Single and paired edits to a nanobody against archaeal lactoylglutathione lyase

The target is lactoylglutathione lyase from Archaea, shown here as a chain that may be only one domain of the protein: MYFEEEDLDSFLKKLKEMNSIEYVHELKEQPWGQRVIRFYDPDMHIIEVGEPMESVVKRLLSEGLPVEETSKRTLMPEEFVRQFL
The binder is a nanobody of 121 residues, and the starting design reads: DVQLQESGGGSVQAGGSLTLSCTASGLTSYFYTMGWYRQAPGKERELIATIISPRTIYYKDSVQGRFIITRDNTGDNTKSTVTLQMNRLKPEDTAVYYCNTAVLDLGKITWGQGTRVTVSS

Predicted complex (target, then binder):
Amino acid sequence: MYFEEEDLDSFLKKLKEMNSIEYVHELKEQPWGQRVIRFYDPDMHIIEVGEPMESVVKRLLSEGLPVEETSKRTLMPEEFVRQFL
Amino acid sequence: DVQLQESGGGSVQAGGSLTLSCTASGLTSYFYTMGWYRQAPGKERELIATIISPRTIYYKDSVQGRFIITRDNTGDNTKSTVTLQMNRLKPEDTAVYYCNTAVLDLGKITWGQGTRVTVSS
């Protein structure tokens, strides 16, 4: 099961306050730049929560990565990446 | 191995509608995009519509409002089907339409074989 969360840091903070959560892994940045967290629900199903890709693209551009480099890293089309200049 | 199967296409008069479909199989995660490019004779291949994520869809300006891309969220988690509804077609939309997927966790981009669309005036 997969969900998107724009503010993953705040989400993780709330998740940690529950103290009962069993993680597959905590917050991890994938090779394509997306931060993802994976944990179990009460029935031991895996829940995946990741950043929206527009947030990833915005972050990489704000860090100074050019459009072409951002596109190659994220596998997002340059046309999509350009929307966030 | 990711495989794409395209269907739809054909000939229609200007003002008509067509529906394209693309099914990806061999998916192992939710980290992928699916959409369409097109290539008219003598022109470069151009992105026209893609589903970036469950909540984010890109449309090229020239097709926005006329083309609708949707994803079928029913069935097998190892397959995904996207549909491109093309309305109010114009002769300028005549092209070969290619389904495309970027599978992020594999670092792989896969292309369909192409589906010809012809819009006559």

Both chains are numbered sequentially as shown, so binder positions do not follow an antibody numbering scheme. All structures and all shifts in binding described here are computed; none has been measured.

The starting design sits on a largely hydrophobic patch of the target with acidic residues around it. Strands supply Y2, E4, Q34, V36 and E48, loops supply W32, L75, M76 and P77, and helices supply M53, E54, E79, F80 and Q83. From CDR1, binder Y30 contacts M1 and Y2, F31 lies against Y2, W32, Q34, V36 and E48, and T33 meets M76. From CDR2, I52 contacts M53, M76 and F80, S53 hydrogen-bonds to E4, P54 touches Y2, T56 both hydrogen-bonds to E54 and contacts F80, and Y58 covers E79, F80 and Q83. From CDR3, L104 reaches W32, M53, L75 and M76, D105 lies on W32, and I109 meets L75. Framework residue L47 adds contacts with P77 and E79. This design is the first reference; each variant is compared with the reference of the moment, which changes only when a variant is predicted to be the better binder.

The first variant carries two edits, F31->L in CDR1 and L104->F in CDR3. In the reference, F31 spans Y2, W32, Q34, V36 and E48, while L104 fills a hydrophobic area formed by W32, M53, L75 and M76. Relative to the reference, the pair seems to disfavor complex formation with the target, so the starting design is kept. The model gives no dependable pose for this variant, and its new contacts cannot be read. One aromatic ring is removed and another added, and the two effects cannot be separated.

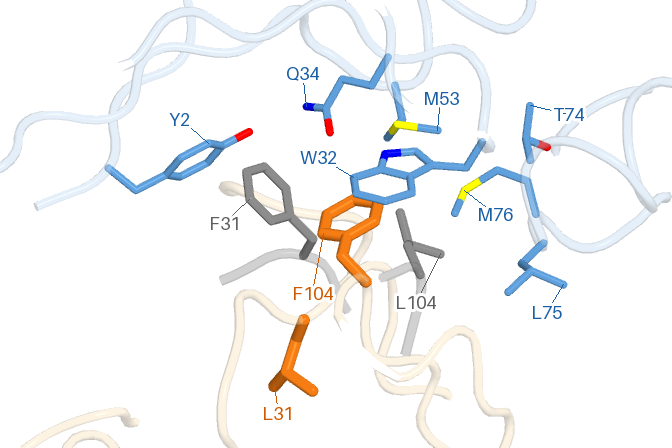
F31->L and L104->F laid onto the earlier design's pose, near target residues Y2, W32, M53, L75 and M76, with the old side chains in gray, the new ones in orange and the target's residues in blue. Each close-up shows one of several predicted models, with close polar atoms joined by dashes; the text counts only contacts that most of the models share.

The next variant combines I52->T in CDR2 with D105->K in CDR3. I52 contacts M53, M76 and F80 on the target, and D105 lies against W32. After these two edits, the binder is predicted to bind much more loosely, and the reference is unchanged. Again no pose is reliable enough to describe. Threonine is smaller and more polar than isoleucine, which may suit the hydrophobic M53, M76 and F80 less well, but the share owed to each edit is unknown.

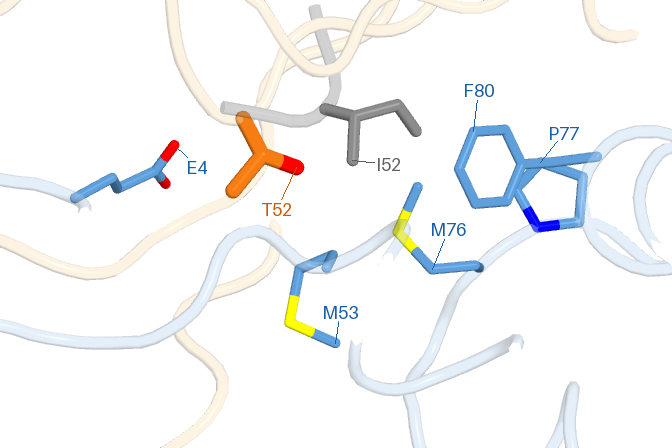
I52->T beside target residues M53, M76 and F80.

F31->P is then tested alone in the starting design. F31, in CDR1, is the aromatic residue lying across Y2, W32, Q34, V36 and E48. Once F31->P is introduced, the binder is predicted to become a weaker binder, and the edit is not kept. The pose is too uncertain to show what P31 touches. Loss of the large aromatic surface is a plausible reason in this background.

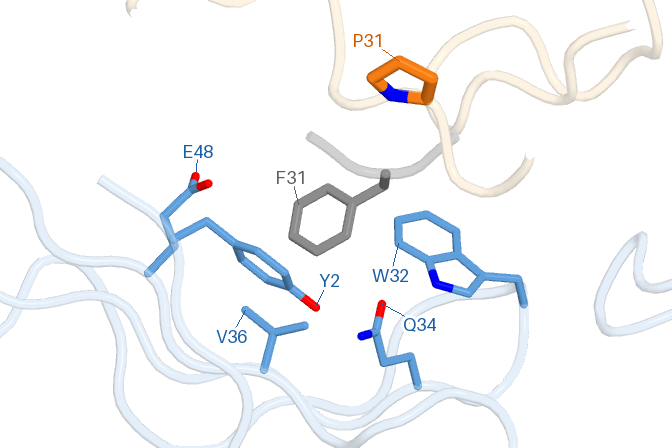
F31->P laid onto the earlier design's pose, near target residues Y2, W32, Q34, V36 and E48.

G107->R changes a CDR3 glycine that has only marginal contact with L75. With G107->R, the binder is expected to bind more tightly, and this variant becomes the reference. The R107 side chain hydrogen-bonds to the backbone of target residues K72 and R73 and lies against L75, while L104 loses its contact with M53. The likely reason is that a long, polar side chain adds hydrogen bonds where glycine had no side chain to offer.

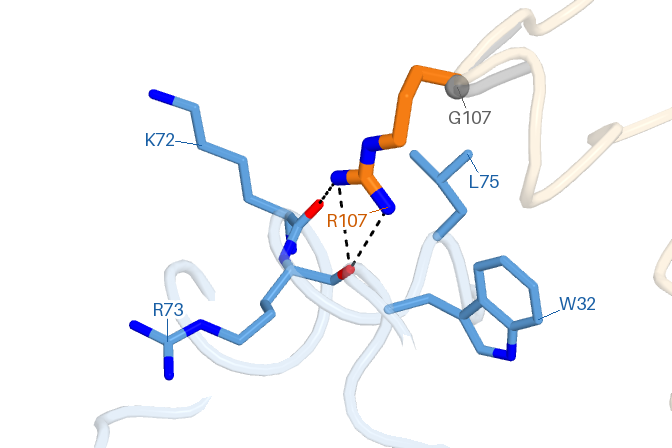
G107->R near target residues K72, R73 and L75.

Y58->H alters the CDR2 tyrosine that contacts E79, F80 and Q83. With Y58->H, the binder is predicted to bind the target far less avidly, and the G107->R design remains the reference. No trustworthy pose is available for H58. Histidine has a smaller, more polar ring than tyrosine, so it probably covers F80 less well.

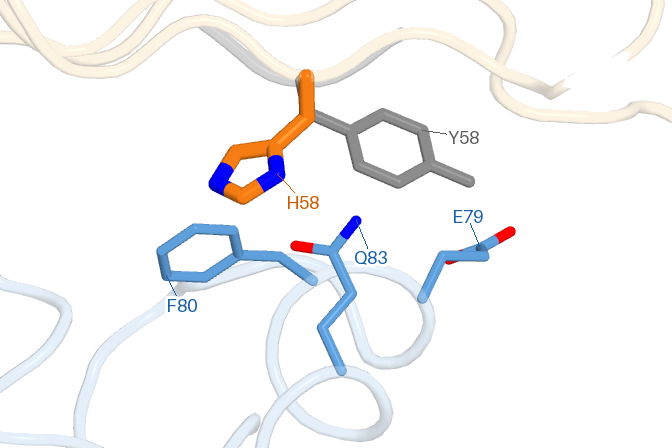
Y58->H laid onto the earlier design's pose, near target residues E79, F80 and Q83.

S53->T adds a methyl group to the CDR2 serine that hydrogen-bonds to E4. Relative to the reference, S53->T seems to leave complex formation with the target unaffected, and the reference keeps its serine. T53 has only slight contact with E4 and the hydrogen bond is gone, but P54 now touches E4 and L104 regains M53. These gains may offset the lost bond.

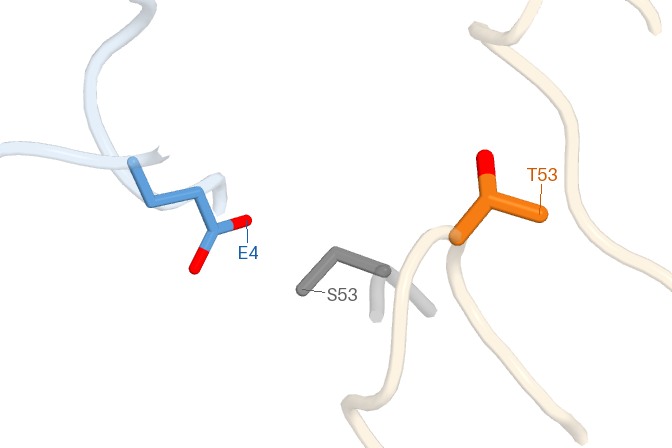
S53->T beside target residue E4.

T33->L replaces a small polar CDR1 residue that contacts M76 with a larger hydrophobic one. After T33->L, the binder is predicted to bind more loosely, so T33 stays. L33 still rests on M76, and no other change in contacts is seen. The contacts therefore do not explain the result; the added bulk may simply be poorly accommodated.

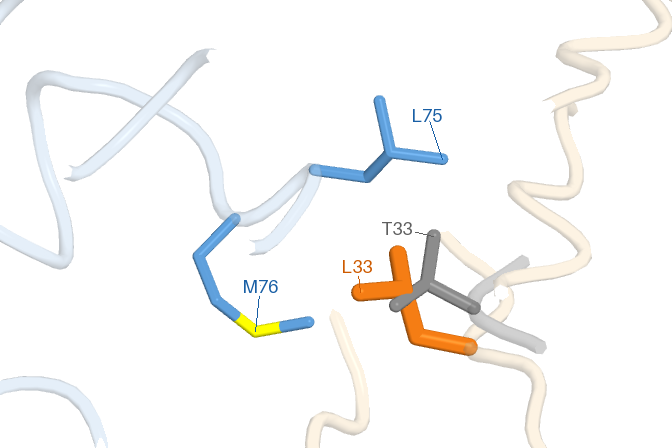
T33->L near target residues L75 and M76.

A paired variant changes two CDR2 residues, T56->N and Y58->S. In the reference, T56 hydrogen-bonds to E54 and also contacts F80, while Y58 covers E79, F80 and Q83. Once both edits are introduced, the binder is predicted to become a much weaker binder, and neither is carried forward. The new side chains have no dependable pose. Serine lacks the aromatic ring of Y58, which may account for part of the loss, in line with the Y58->H result; the effect of T56->N is not isolated.

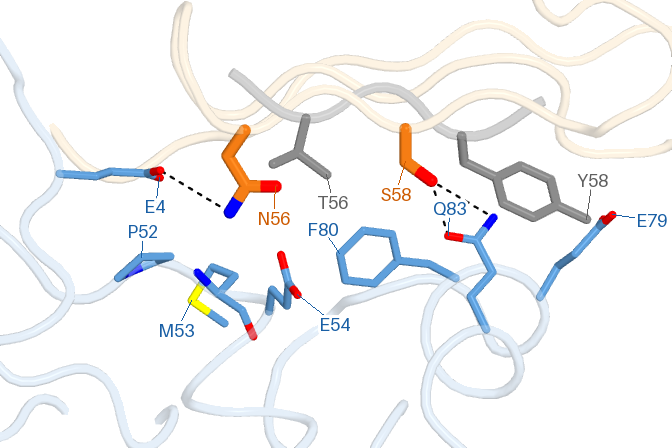
T56->N and Y58->S near target residues E54, E79, F80 and Q83.

I52->T appears again, now alone and in the design that carries R107. I52 contacts M53, M76 and F80. With I52->T, the binder is expected to bind less tightly, and isoleucine is retained. T52 still touches M53 and M76 but no longer F80. Elsewhere, T56 loses its hydrogen bond to E54 and L104 loses M76, while A102 gains L75. A smaller, more polar side chain probably fills this hydrophobic site less well.

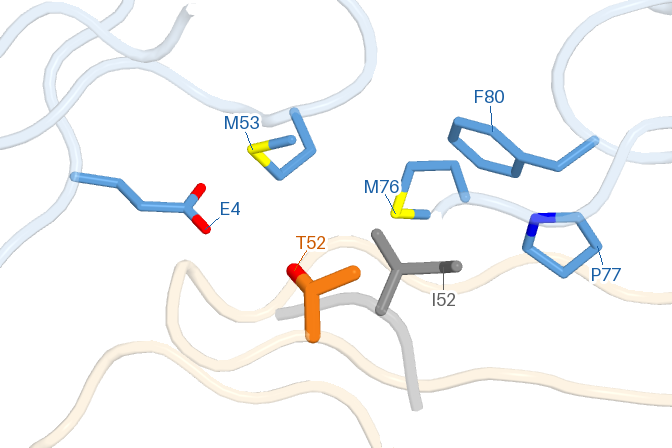
I52->T in the design carrying R107, near target residues M53, M76 and F80.

T50->K places a long, positively charged side chain in CDR2 where T50 has only a slight contact with P77. With T50->K, the binder is predicted to bind the target far less avidly, so the edit is dropped. K50 has no reliable pose. The old contact is too small to explain so large a loss; the size and charge of lysine may be hard to accommodate here.

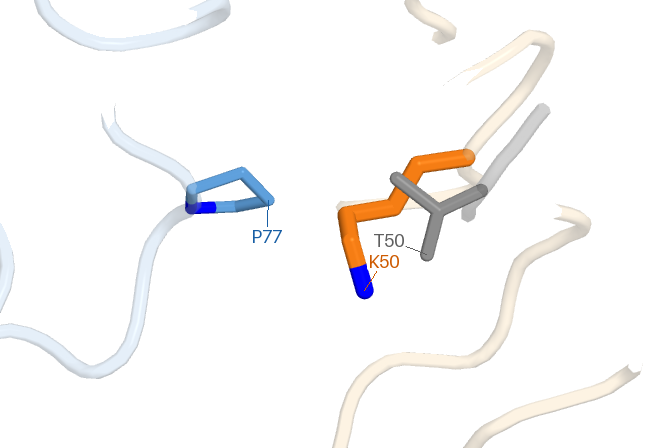
T50->K near target residue P77.

F31->P is also tried in the design carrying R107. F31 still contacts Y2, W32, Q34, V36 and E48 before the edit. Relative to the reference, F31->P seems to favor complex formation with the target, and the variant becomes the new reference, with P31 and R107 together. P31 touches only Y2 and W32. L104 gains M53 and T74, while Y30 loses M1 and I52 loses M53. The same edit was predicted to weaken the starting design, so its value appears to depend on the background; the contacts do not show why.

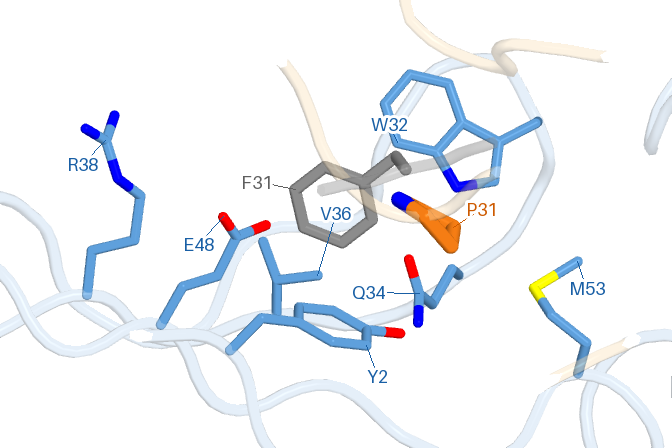
F31->P in the design carrying R107, near target residues Y2, W32, Q34, E48 and M53.

D105->F exchanges an acidic CDR3 residue that contacts W32 for an aromatic one. After D105->F, the binder is predicted to bind more loosely, and D105 is retained. F105 also lies on W32, so the listed contacts do not account for the loss. An extra aromatic ring beside W32 is evidently not enough to secure a predicted gain.

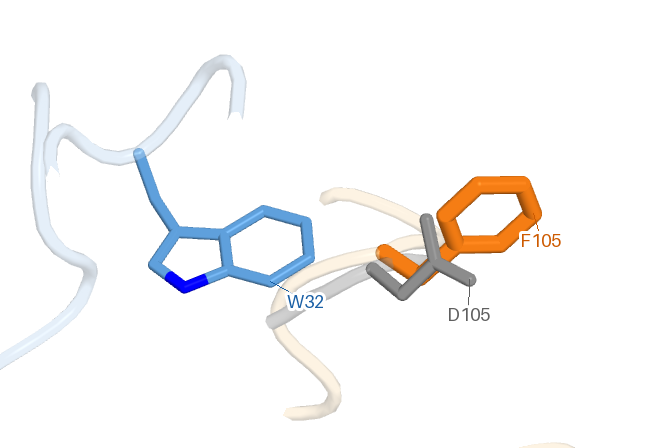
D105->F near target residue W32.

S53->N enlarges the CDR2 serine, which in the current reference makes only marginal contact with E4. Once S53->N is introduced, the binder is predicted to become a much weaker binder, and serine stays. N53 forms a hydrogen bond to E54, a gain that does not translate into better predicted binding. The contacts leave the loss unexplained, though asparagine's greater size may be a burden at this position.

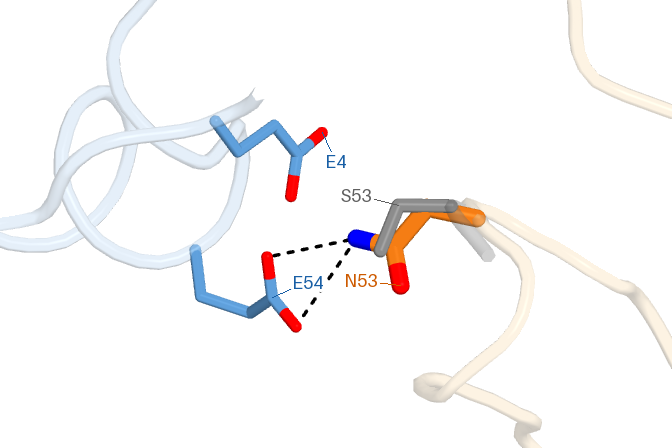
S53->N near target residues E4 and E54.

The following variant pairs P54->I in CDR2 with D105->R in CDR3. P54 has no steady target contact in the reference, and D105 lies on W32. With these two edits, the binder is expected to bind more tightly, and both enter the reference. I54 contacts Y2 and E4. R105 keeps the contact with W32 and forms a salt bridge with E48, although it also sits close to the like-charged R38. P31 and I52 both gain M53. Added hydrophobic contact and the new charge pairing are both plausible reasons, but the edits were not separated.

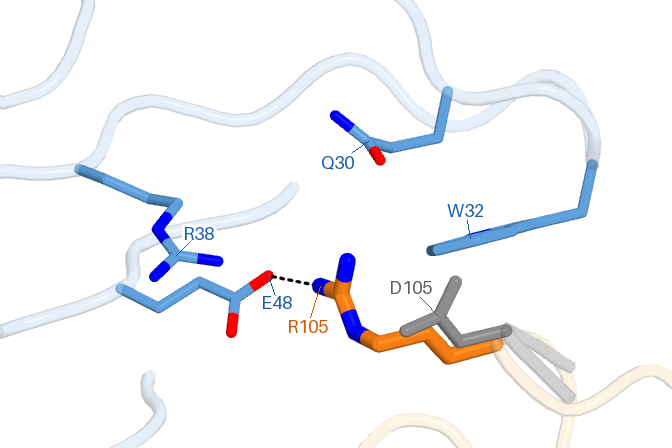
D105->R near target residues W32, R38 and E48.

P31->K puts a charged side chain at the CDR1 position where proline contacts Y2, W32, Q34 and M53. With P31->K, the binder is predicted to bind the target far less avidly, and P31 remains. K31 keeps Y2 and W32 and gains a salt bridge with E48, but contact with Q34 and M53 is lost, as is that between L104 and T74. The backbone of L47 gains a hydrogen bond to E79. One possible reason is that R105 already pairs with E48, so a second positive charge adds little there.

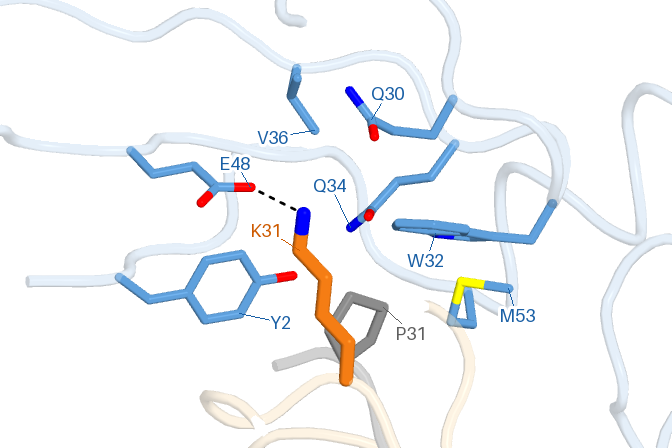
P31->K near target residues Y2, W32, Q34, E48 and M53.

A102->M lengthens a small CDR3 side chain that only grazes L75. Relative to the reference, A102->M seems to leave complex formation with the target unaffected, and alanine is kept. M102 makes a fuller contact with L75, but R107 loses its hydrogen bonds to the backbone of K72 and R73, and L104 loses T74. The added hydrophobic contact may balance those losses.

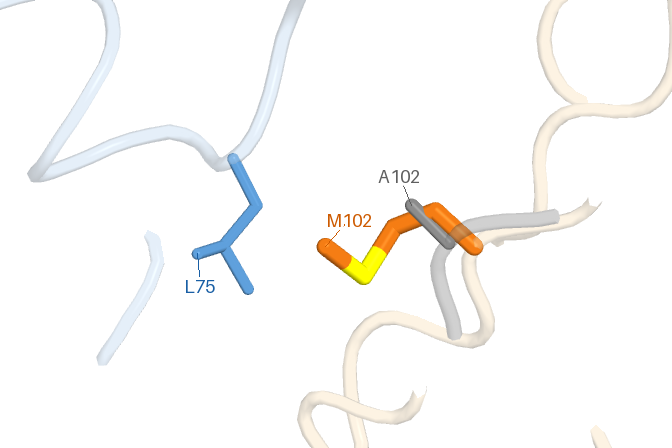
A102->M near target residue L75.

Y30->G removes the side chain of a CDR1 tyrosine that contacts Y2. After Y30->G, the binder is predicted to bind as before, and the reference does not change. G30 has only slight contact with Y2 and E48, and I52 loses M53. In return, S29 hydrogen-bonds to E48 and I54 reaches F3. These new contacts may compensate for the missing aromatic ring.

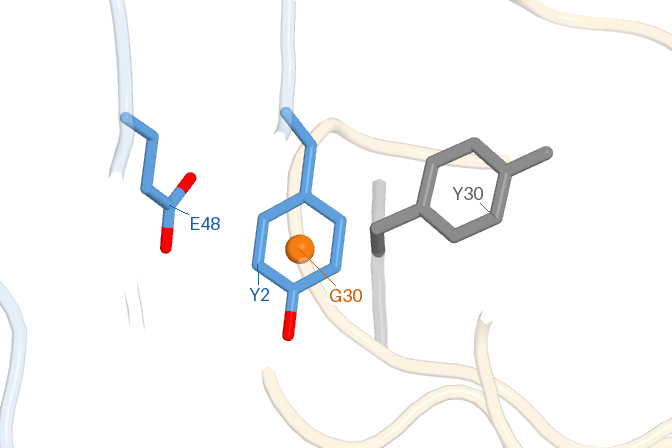
Y30->G near target residues Y2 and E48.

I52->A shortens the CDR2 isoleucine that contacts M53, M76 and F80. Once I52->A is introduced, the binder is predicted to become a weaker binder, and I52 is retained. A52 touches only F80, and P31 loses Q34. The smaller side chain probably leaves much of the hydrophobic site uncovered, consistent with the threonine result at the same position.

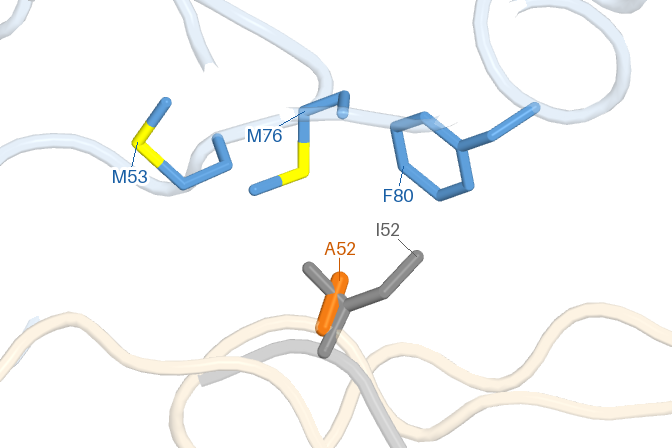
I52->A near target residues M53, M76 and F80.

L104->M exchanges one hydrophobic CDR3 side chain for another. In the reference, L104 contacts W32, M53, T74, L75 and M76. With L104->M, the binder is expected to bind just as tightly, and the reference keeps its leucine. M104 retains W32, L75 and M76 but not M53 or T74. The similar size and hydrophobic character of the two residues may explain why the exchange is tolerated.

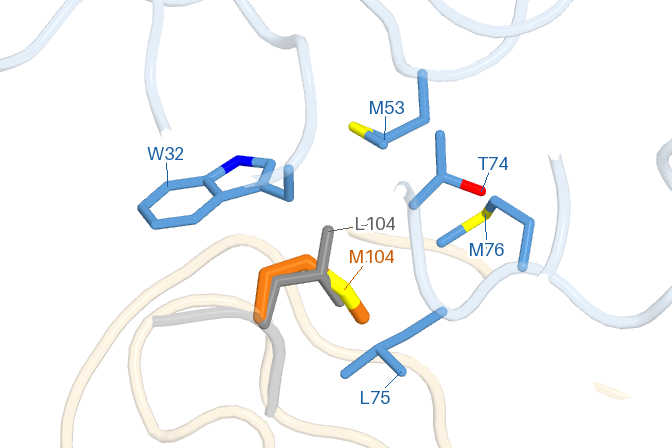
L104->M near target residues W32, M53, T74, L75 and M76.

The best design overall therefore carries F31->P, P54->I, D105->R and G107->R, and it is predicted to bind far better than the starting design. Its sequence reads: DVQLQESGGGSVQAGGSLTLSCTASGLTSYPYTMGWYRQAPGKERELIATIISIRTIYYKDSVQGRFIITRDNTGDNTKSTVTLQMNRLKPEDTAVYYCNTAVLRLRKITWGQGTRVTVSS

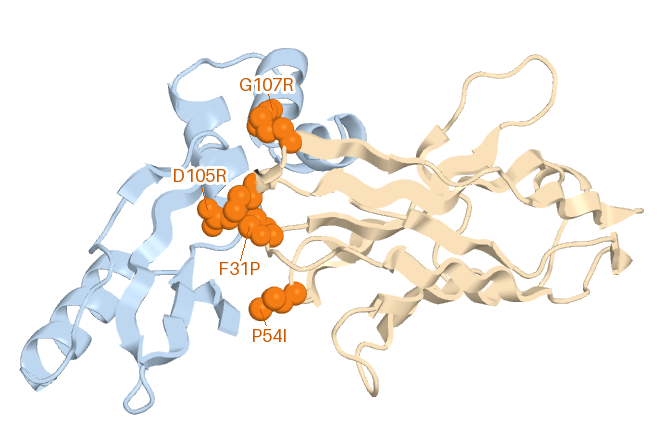
The whole final complex, with the target in pale blue, the binder in pale orange and the side chains that differ from the starting design as orange spheres.

Taken together, the predictions favor a binder that covers the hydrophobic patch and places polar or charged groups selectively at its edge. In CDR2, position 52 calls for a hydrophobic side chain of isoleucine's size against M53, M76 and F80, since both threonine and alanine are predicted to be worse. Position 58 favors tyrosine over E79, F80 and Q83; histidine alone costs much of the predicted binding. Position 53 accepts serine or threonine but not asparagine, and position 50 should not carry lysine. T56 contacts E54 and F80 and is best left alone, although its own contribution was never isolated.

In CDR1, T33 is preferred to leucine. Proline at 31 is favored only with R107 already present, and lysine there is strongly disfavored despite its salt bridge. Y30 appears dispensable, as glycine is predicted to do equally well. In CDR3, position 104 calls for a flexible hydrophobic residue, leucine or methionine, facing W32, L75 and M76; phenylalanine was seen only alongside another edit and remains unresolved.

Arginine at 107 is favored beside L75 and the backbone of K72 and R73, though the A102->M variant suggests that its hydrogen bonds are not strictly required. Arginine at 105 can pair with E48 while resting on W32, whereas phenylalanine there is disfavored. Its benefit, like that of isoleucine at 54, is known only from the two edits together. The broader caution is that a new contact is not a gain in itself: N53 and K31 each acquire one with an acidic target residue, and both variants are still predicted to bind much less well.